Student: Which surface of the target does this antibody Fv cover? The target is an HMA domain-containing protein from Betaproteobacteria.

Target sequence: MIALEVNDMTCGHCARTITKAVNATDRNAKVTIDLSQHVVTIEPVMAIAEDLSSAVREAGCTRVPRCRPLP

Starting Fv: VH: QVQLQESGAGLVKPSETLSLTCGVAGGSVSDKFWSWIRQPPGKGLEWIGEILLNSWFGYNPSLKSRVTISVDTSKSQFSLKLSSVTAADTAVYYCARSDGDDSGAYYIAYWGQGTLVTVSS VL: DIQMTQSPSILSASVGDRVTITCRASQSIYRSLAWYQQKPGKAPTLVIYDASTLYSGVPSRFSGTESGTEFTLTISSLQPDDFATYYCQQSYNSPMTFGQGTKLEIK

Predicted complex (target, then binder):
Amino acid sequence: MIALEVNDMTCGHCARTITKAVNATDRNAKVTIDLSQHVVTIEPVMAIAEDLSSAVREAGCTRVPRCRPLP
Amino acid sequence: QVQLQESGAGLVKPSETLSLTCGVAGGSVSDKFWSWIRQPPGKGLEWIGEILLNSWFGYNPSLKSRVTISVDTSKSQFSLKLSSVTAADTAVYYCARSDGDDSGAYYIAYWGQGTLVTVSS
Amino acid sequence: DIQMTQSPSILSASVGDRVTITCRASQSIYRSLAWYQQKPGKAPTLVIYDASTLYSGVPSRFSGTESGTEFTLTISSLQPDDFATYYCQQSYNSPMTFGQGTKLEIK
């Protein structure tokens, strides 16, 4: 069980992007999203914690334009 | 091209569990978000929830205590169970695939044809 | 929950008319808005996503615009195939919510 704080995860589009990134790294991992707390909880099956942390960080919510206003 | 087909009992007794399966053809089940949406006769659309394989159970809060969505990769299917049904749960039920582009857009381009489930004694 | 309010509920129009359907969100959803068309007895079909992006295969007479929390679907020259019920849908946050629908009828 891994809990990661993602401070910029403020909308559902980012939550979906992070979930896809985790699933791509550990196909059968269970992911739970708490948008109000900005927390991703992962029950890994195959991947180690470092790989999952990296996947979440590299997915990054700063690259999800739907969570931010257009300029 | 992905094709979706709902199946299950069209008549369910009050207090019992509504159970539907969506068969997925022409694509993988495991890397897409799968959704259930319902529409009471003559009324609008209500989103029930979505799932990505074993991850992220997004459920409509109005239904969340009664809803389970699950995926069976060996059968290329996903399913809906809705417990403790009443007449208010009578609706056409659609399975769907939720898609997005690389920028995180969200839309529902692939829908099953829908199946009417009637809750009646 | 983000509420989506459509207007009008029913719109009567003739072939060739320019029609506009409006959808208002109860809070900012940025451009996280899709439009669906539904004919009786059929599943909805996607028309526009991302507020203004035309889905593949949808005729160019359909367009979408946004201003703040107000979104519009416009059909520039109404065709017989366009008579249907239209729903907007926000995808900004769970639960995904639809407008109550606008029925577009032959005058």

Tutor: It covers the helix bearing G12, H13, R16, T19 and K20, the loop and strand from R27 to V31, and the stretch from R66 to L70. The structures and all effects on binding are computed, not measured. Binder residues carry HC or LC for heavy or light chain, and numbering is sequential along each chain.

Student: What does S to W at HC position 103 do?

Tutor: Predicted affinity is about the same, so the start remains the incumbent, our best design so far. This CDR-H3 serine hydrogen-bonds to target R66 through both backbone and side chain. Tryptophan gives up those bonds and rests against P65, which may compensate.

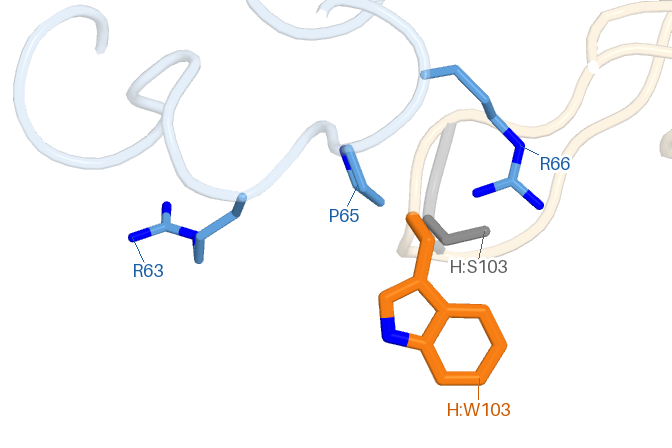
S to W at HC position 103 is shown with target R63, P65 and R66, the old side chain gray, the new one orange and the target residues blue. These views use one predicted model apiece and draw its polar contacts as dashes; the text counts only contacts that most of the models share.

Student: And S to I at HC position 55?

Tutor: That variant has much lower predicted affinity. The serine, in CDR-H2, hydrogen-bonds to the backbone of target A29 and V31. Isoleucine cannot be placed reliably, but it is bulkier and has no hydroxyl, so it probably fits poorly against exposed backbone.

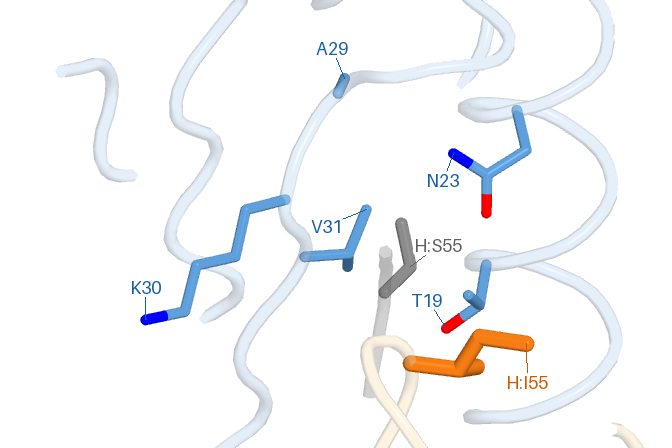
S to I at HC position 55 appears with target T19, N23 and A29 to V31.

Student: How about N to H at LC position 93?

Tutor: Predicted affinity is lower. The CDR-L3 asparagine hydrogen-bonds to the backbone of target G12. A histidine ring may not reproduce that geometry, though the variant's structure is too uncertain to tell.

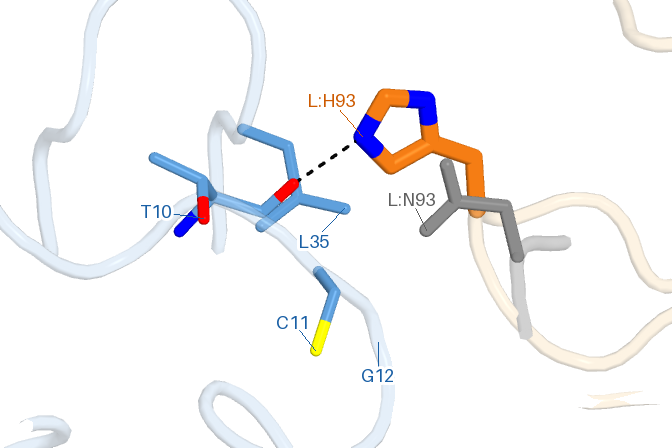
Target T10, C11, G12 and L35 accompany N to H at LC position 93.

Student: Next door, what about Y to F at LC position 92?

Tutor: The swap leaves predicted affinity far lower. Tyrosine lies against target C11, and its backbone hydrogen-bonds to that of G12. Phenylalanine could in principle do both, so these contacts don't explain the drop, and there is no dependable new structure. The hydroxyl presumably matters.

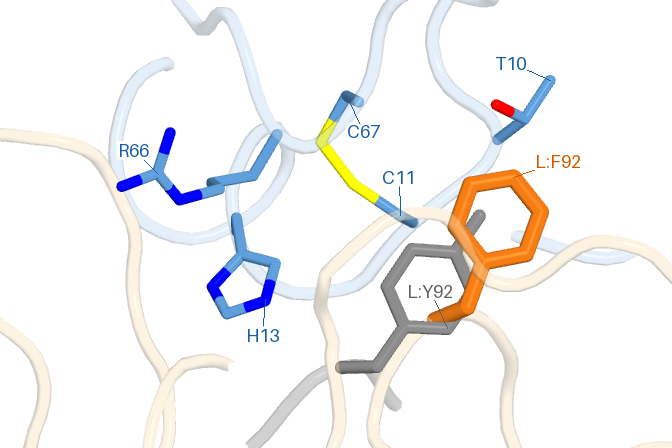
Y to F at LC position 92 is drawn with target C11, H13, R66 and C67.

Student: Suppose we combine F to V at HC position 33, G to I at HC position 104 and N to L at LC position 93.

Tutor: Predicted affinity falls sharply, and the binding arrangement becomes uncertain. In the incumbent, HC F33 of CDR-H1 spans target R16, T19 and K20, the HC G104 backbone bonds to H13, and LC N93 bonds to G12. Valine offers less surface, isoleucine adds bulk, and leucine lacks the amide, but no single swap can be blamed.

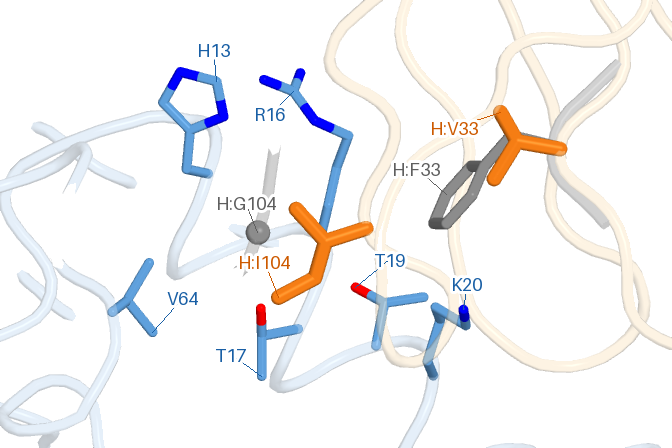
G to I at HC position 104 and F to V at HC position 33 are laid onto the earlier pose, with target H13, R16, T19 and K20.

Student: What happens with S to Y at LC position 94?

Tutor: Predicted affinity is higher, and this variant becomes the incumbent. Serine makes no consistent contact, whereas tyrosine reaches from CDR-L3 to lie against target G12 and hydrogen-bond to R16. Glycine leaves the helix surface open, which plausibly suits a flat ring. Elsewhere, HC N54 gains a bond to the N28 backbone and HC F57 meets T19.

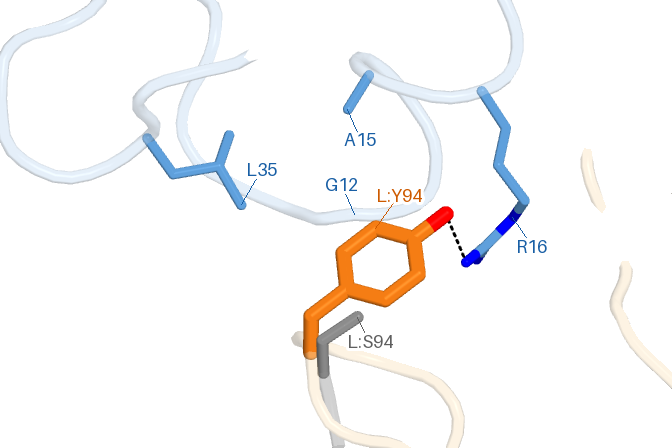
S to Y at LC position 94 is shown with target G12, A15, R16 and L35.

Student: And Y to D at that same LC position 94?

Tutor: This lowers predicted affinity, so tyrosine stays. Aspartate might seem a natural partner for target R16, but it only grazes it, and the G12 packing disappears. Reach and surface appear to count for more than charge here.

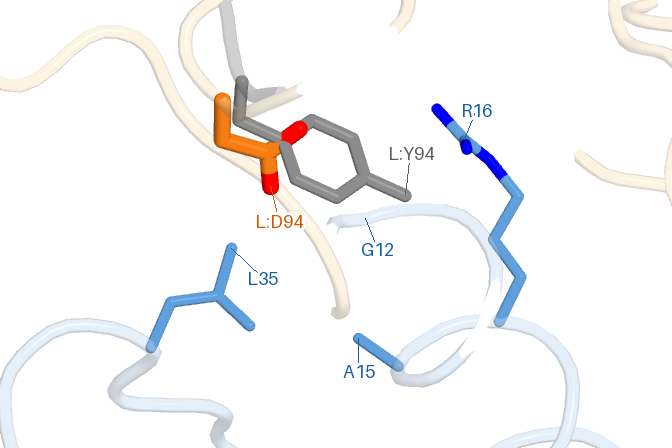
Y to D at LC position 94 appears with target G12, A15, R16 and L35.

Student: What comes of G to W at HC position 104?

Tutor: Predicted affinity is essentially unchanged, and glycine is kept. Tryptophan retains the backbone bond to target H13, adds one to R66, and contacts T17, R63, V64 and P65. Meanwhile HC N54 and HC S55 lose their bonds to the N28 and V31 backbones, so gains in one loop may be paid for in another.

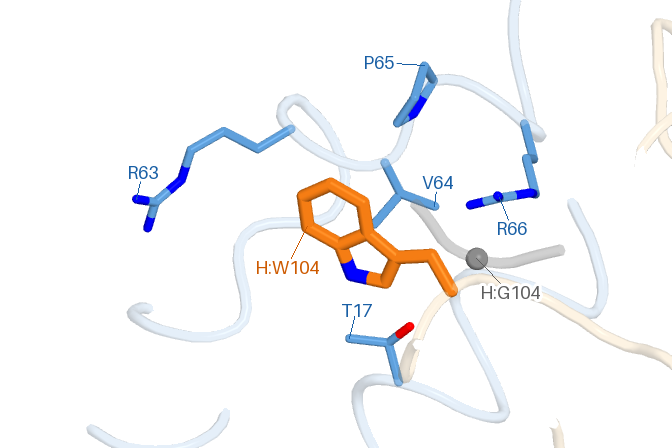
G to W at HC position 104 is drawn with target T17 and R63 to R66.

Student: Consider D to W at HC position 101, with Y to Q at LC position 92 and N to Y at LC position 93.

Tutor: Together they give much lower predicted affinity. HC W101 trades a faint touch on target R66 for packing against K20. LC Q92 keeps the backbone bond to G12 and bonds to the backbone of R66 instead of C67, but loses the ring's packing against C11 and C67. LC Y93 meets C11 and drops asparagine's bond to G12. The CDR-L3 losses could be responsible, though the swaps aren't separated.

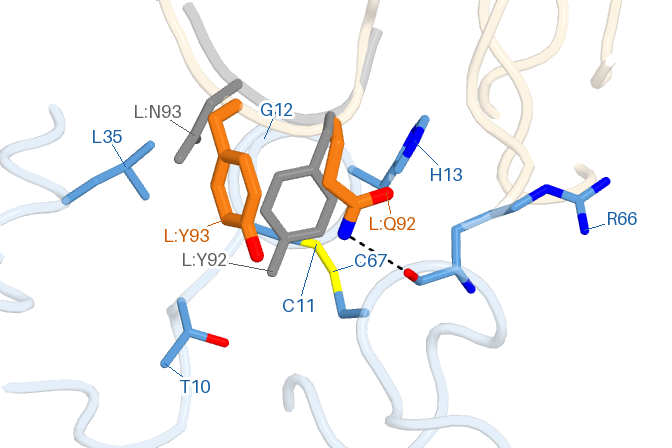
Y to Q at LC position 92 and N to Y at LC position 93 appear with target C11, G12, R66 and C67.

Student: How does L to D at HC position 52 fare?

Tutor: Its predicted affinity is far below the incumbent's. The CDR-H2 leucine covers target T19, K20 and N23. No trustworthy structure emerges with aspartate, but the site probably needs a nonpolar group against the carbon portions of those side chains, despite lysine's charge.

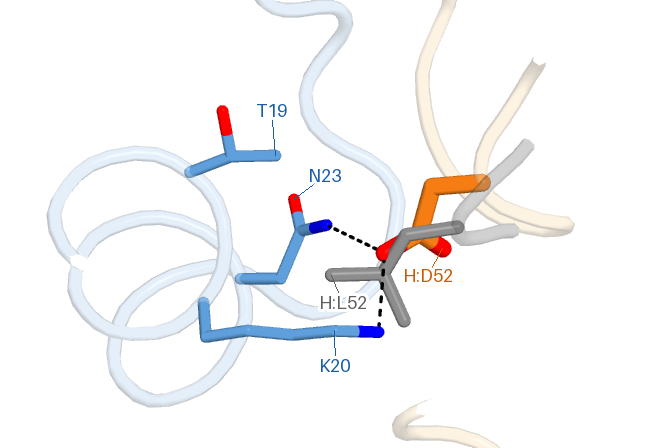
Target T19, K20 and N23 accompany L to D at HC position 52.

Student: And F to E at HC position 33?

Tutor: Again, predicted affinity is much lower. The ring lies across target R16, T19 and K20, while glutamate's placement is unresolved. Arginine and lysine have long hydrocarbon stems, and an opposite charge apparently cannot replace a ring resting on them.

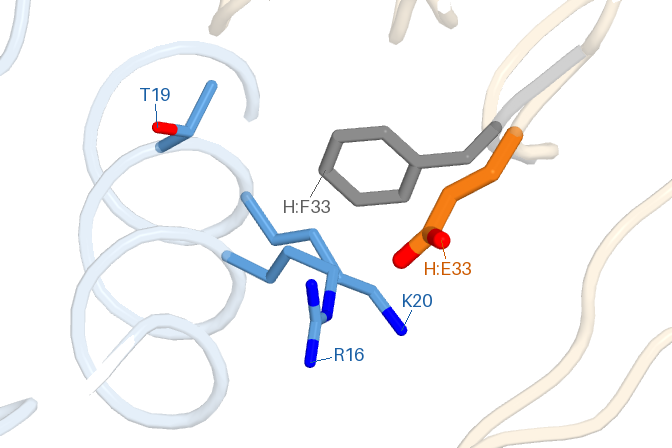
F to E at HC position 33 is laid onto the earlier pose, with target R16, T19 and K20.

Student: What does S to I at HC position 55 do now that LC Y94 is present?

Tutor: It lowers predicted affinity steeply here too. The complex is again uncertain, and losing serine's bonds to the backbone of target A29 and V31 remains a likely cause.

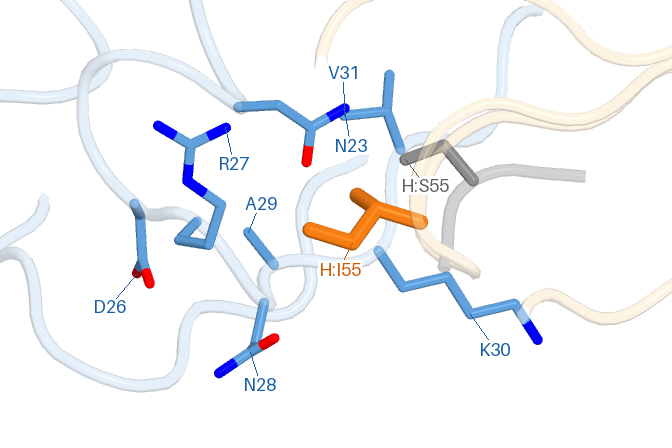
S to I at HC position 55 is laid onto the earlier pose, with target N23 and D26 to V31.

Student: Take F to L at HC position 57, G to E at HC position 100 and S to M at LC position 91.

Tutor: Predicted affinity is higher, and all three pass into the incumbent. HC L57 contacts target R16 and T19, where phenylalanine contacts A15, T19 and I33. HC E100, in CDR-H3, forms a salt bridge with K20, where glycine has no lasting contact. LC M91 keeps the backbone bond to R16 but loses the one to H13. The salt bridge is an appealing explanation, but the credit belongs to the set.

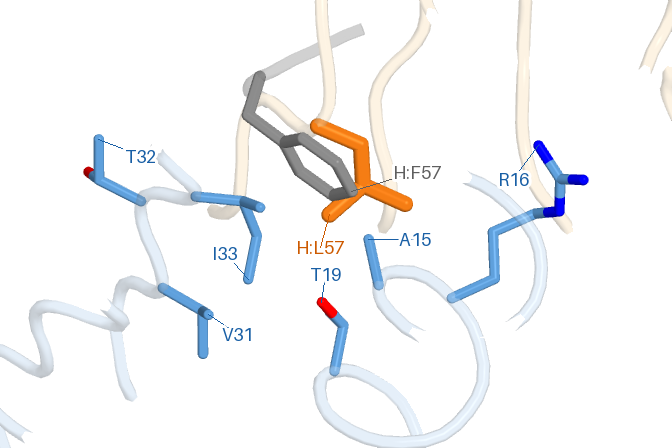
F to L at HC position 57 is shown with target A15, R16, T19 and I33.

Student: What about W to V at HC position 56?

Tutor: The swap raises predicted affinity and is carried forward. In the incumbent, this CDR-H2 tryptophan only brushes target V31, T32 and I33, and valine just skims V31. Elsewhere HC L53 regains R27 and HC L57 meets A15, while HC E50 loses its salt bridge to R16. Shedding underused bulk may let the loop settle, though valine's own contacts don't explain the gain.

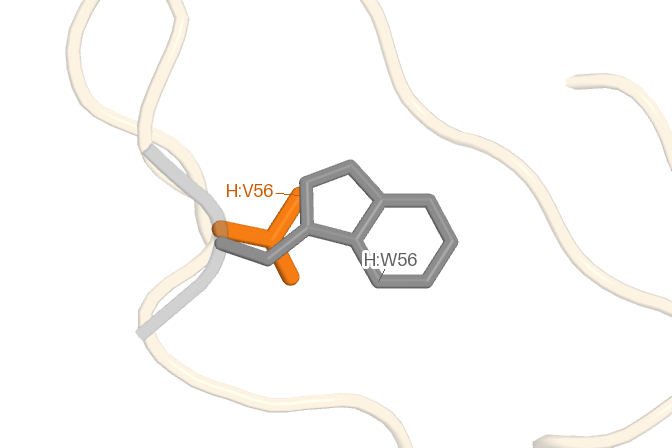
W to V at HC position 56 is shown with no target residue near enough to draw.

Student: Now F to Q at HC position 33, L to H at HC position 57 and Y to M at LC position 30?

Tutor: That combination has far lower predicted affinity. HC Q33 keeps target R16 but loses K20. HC H57 gains a hydrogen bond to T19 and loses A15. In CDR-L1, LC M30 still meets R68 and P69 but exchanges C67 for L70. Removing two aromatic rings may cost more than the new contacts return, although each swap's share is unknown.

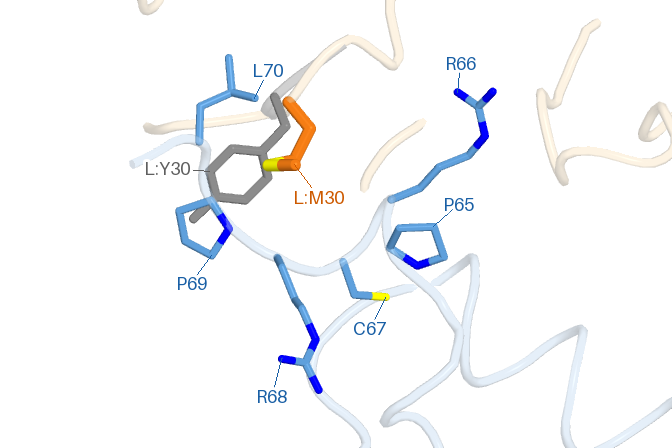
Y to M at LC position 30 is drawn with target P65 to L70.

Student: What follows from E to K at HC position 50?

Tutor: A large drop in predicted affinity. Glutamate now has only marginal contact with target R16, yet it stays nearby. Lysine would put like charges together, a plausible cause, though the variant yields no reliable structure.

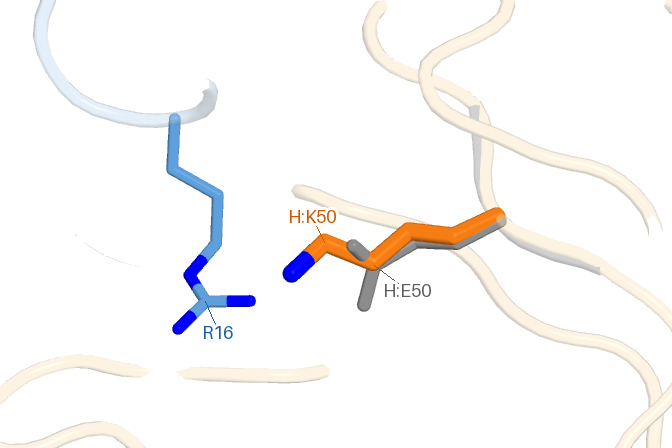
E to K at HC position 50 is laid onto the earlier pose, with target R16.

Student: And Y to W at HC position 106?

Tutor: Predicted affinity holds about level, so the incumbent stands. Either ring at this CDR-H3 position rests against target R16, suggesting that both do the same job. The LC M91 backbone gains a bond to H13 without evident benefit.

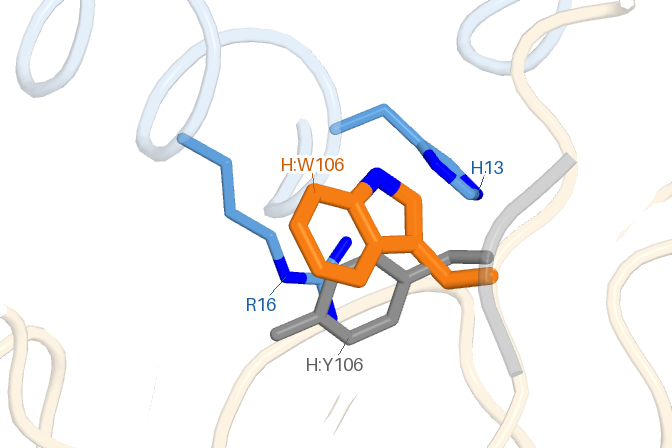
Y to W at HC position 106 appears with target H13 and R16.

Student: Which design is best overall?

Tutor: The one carrying HC V56, HC L57, HC E100, LC M91 and LC Y94. Its predicted affinity is much higher than the start's, and its interface is modelled with confidence.

Its sequence: VH: QVQLQESGAGLVKPSETLSLTCGVAGGSVSDKFWSWIRQPPGKGLEWIGEILLNSVLGYNPSLKSRVTISVDTSKSQFSLKLSSVTAADTAVYYCARSDEDDSGAYYIAYWGQGTLVTVSS VL: DIQMTQSPSILSASVGDRVTITCRASQSIYRSLAWYQQKPGKAPTLVIYDASTLYSGVPSRFSGTESGTEFTLTISSLQPDDFATYYCQQMYNYPMTFGQGTKLEIK

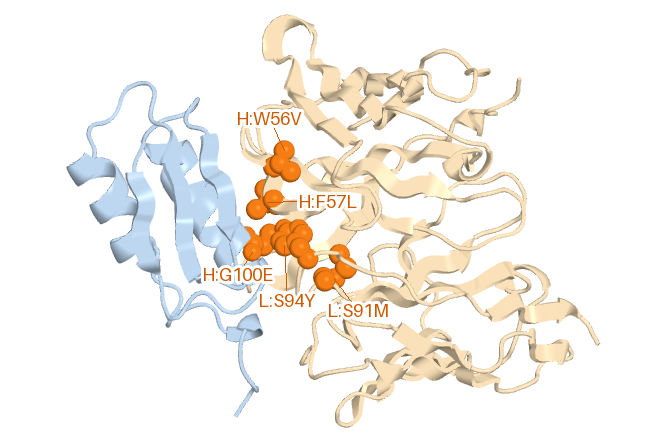
The whole final complex is shown with the target pale blue, the binder pale orange and side chains that differ from the start as orange spheres.

Student: So what does this target want from a binder?

Tutor: Along the helix, the predictions favor nonpolar cover for target R16, T19 and K20, notably from the ring of HC F33 and from HC L52. Around target C11 and G12, they favor LC Y92, whose hydroxyl may serve to bond the C67 backbone, the amide of LC N93, and LC Y94 reaching to R16. At the strand, they prefer small, hydrogen-bonding HC S55 beside compact HC V56. HC E100 pairing with target K20 is favored as part of a set with HC L57 and LC M91.

They argue against acids in place of HC F33, HC L52 or LC Y94, even with basic target residues close by, and against lysine at HC position 50 or isoleucine at HC position 55. Tryptophan is tolerated at HC positions 103, 104 and 106, but brings no predicted gain.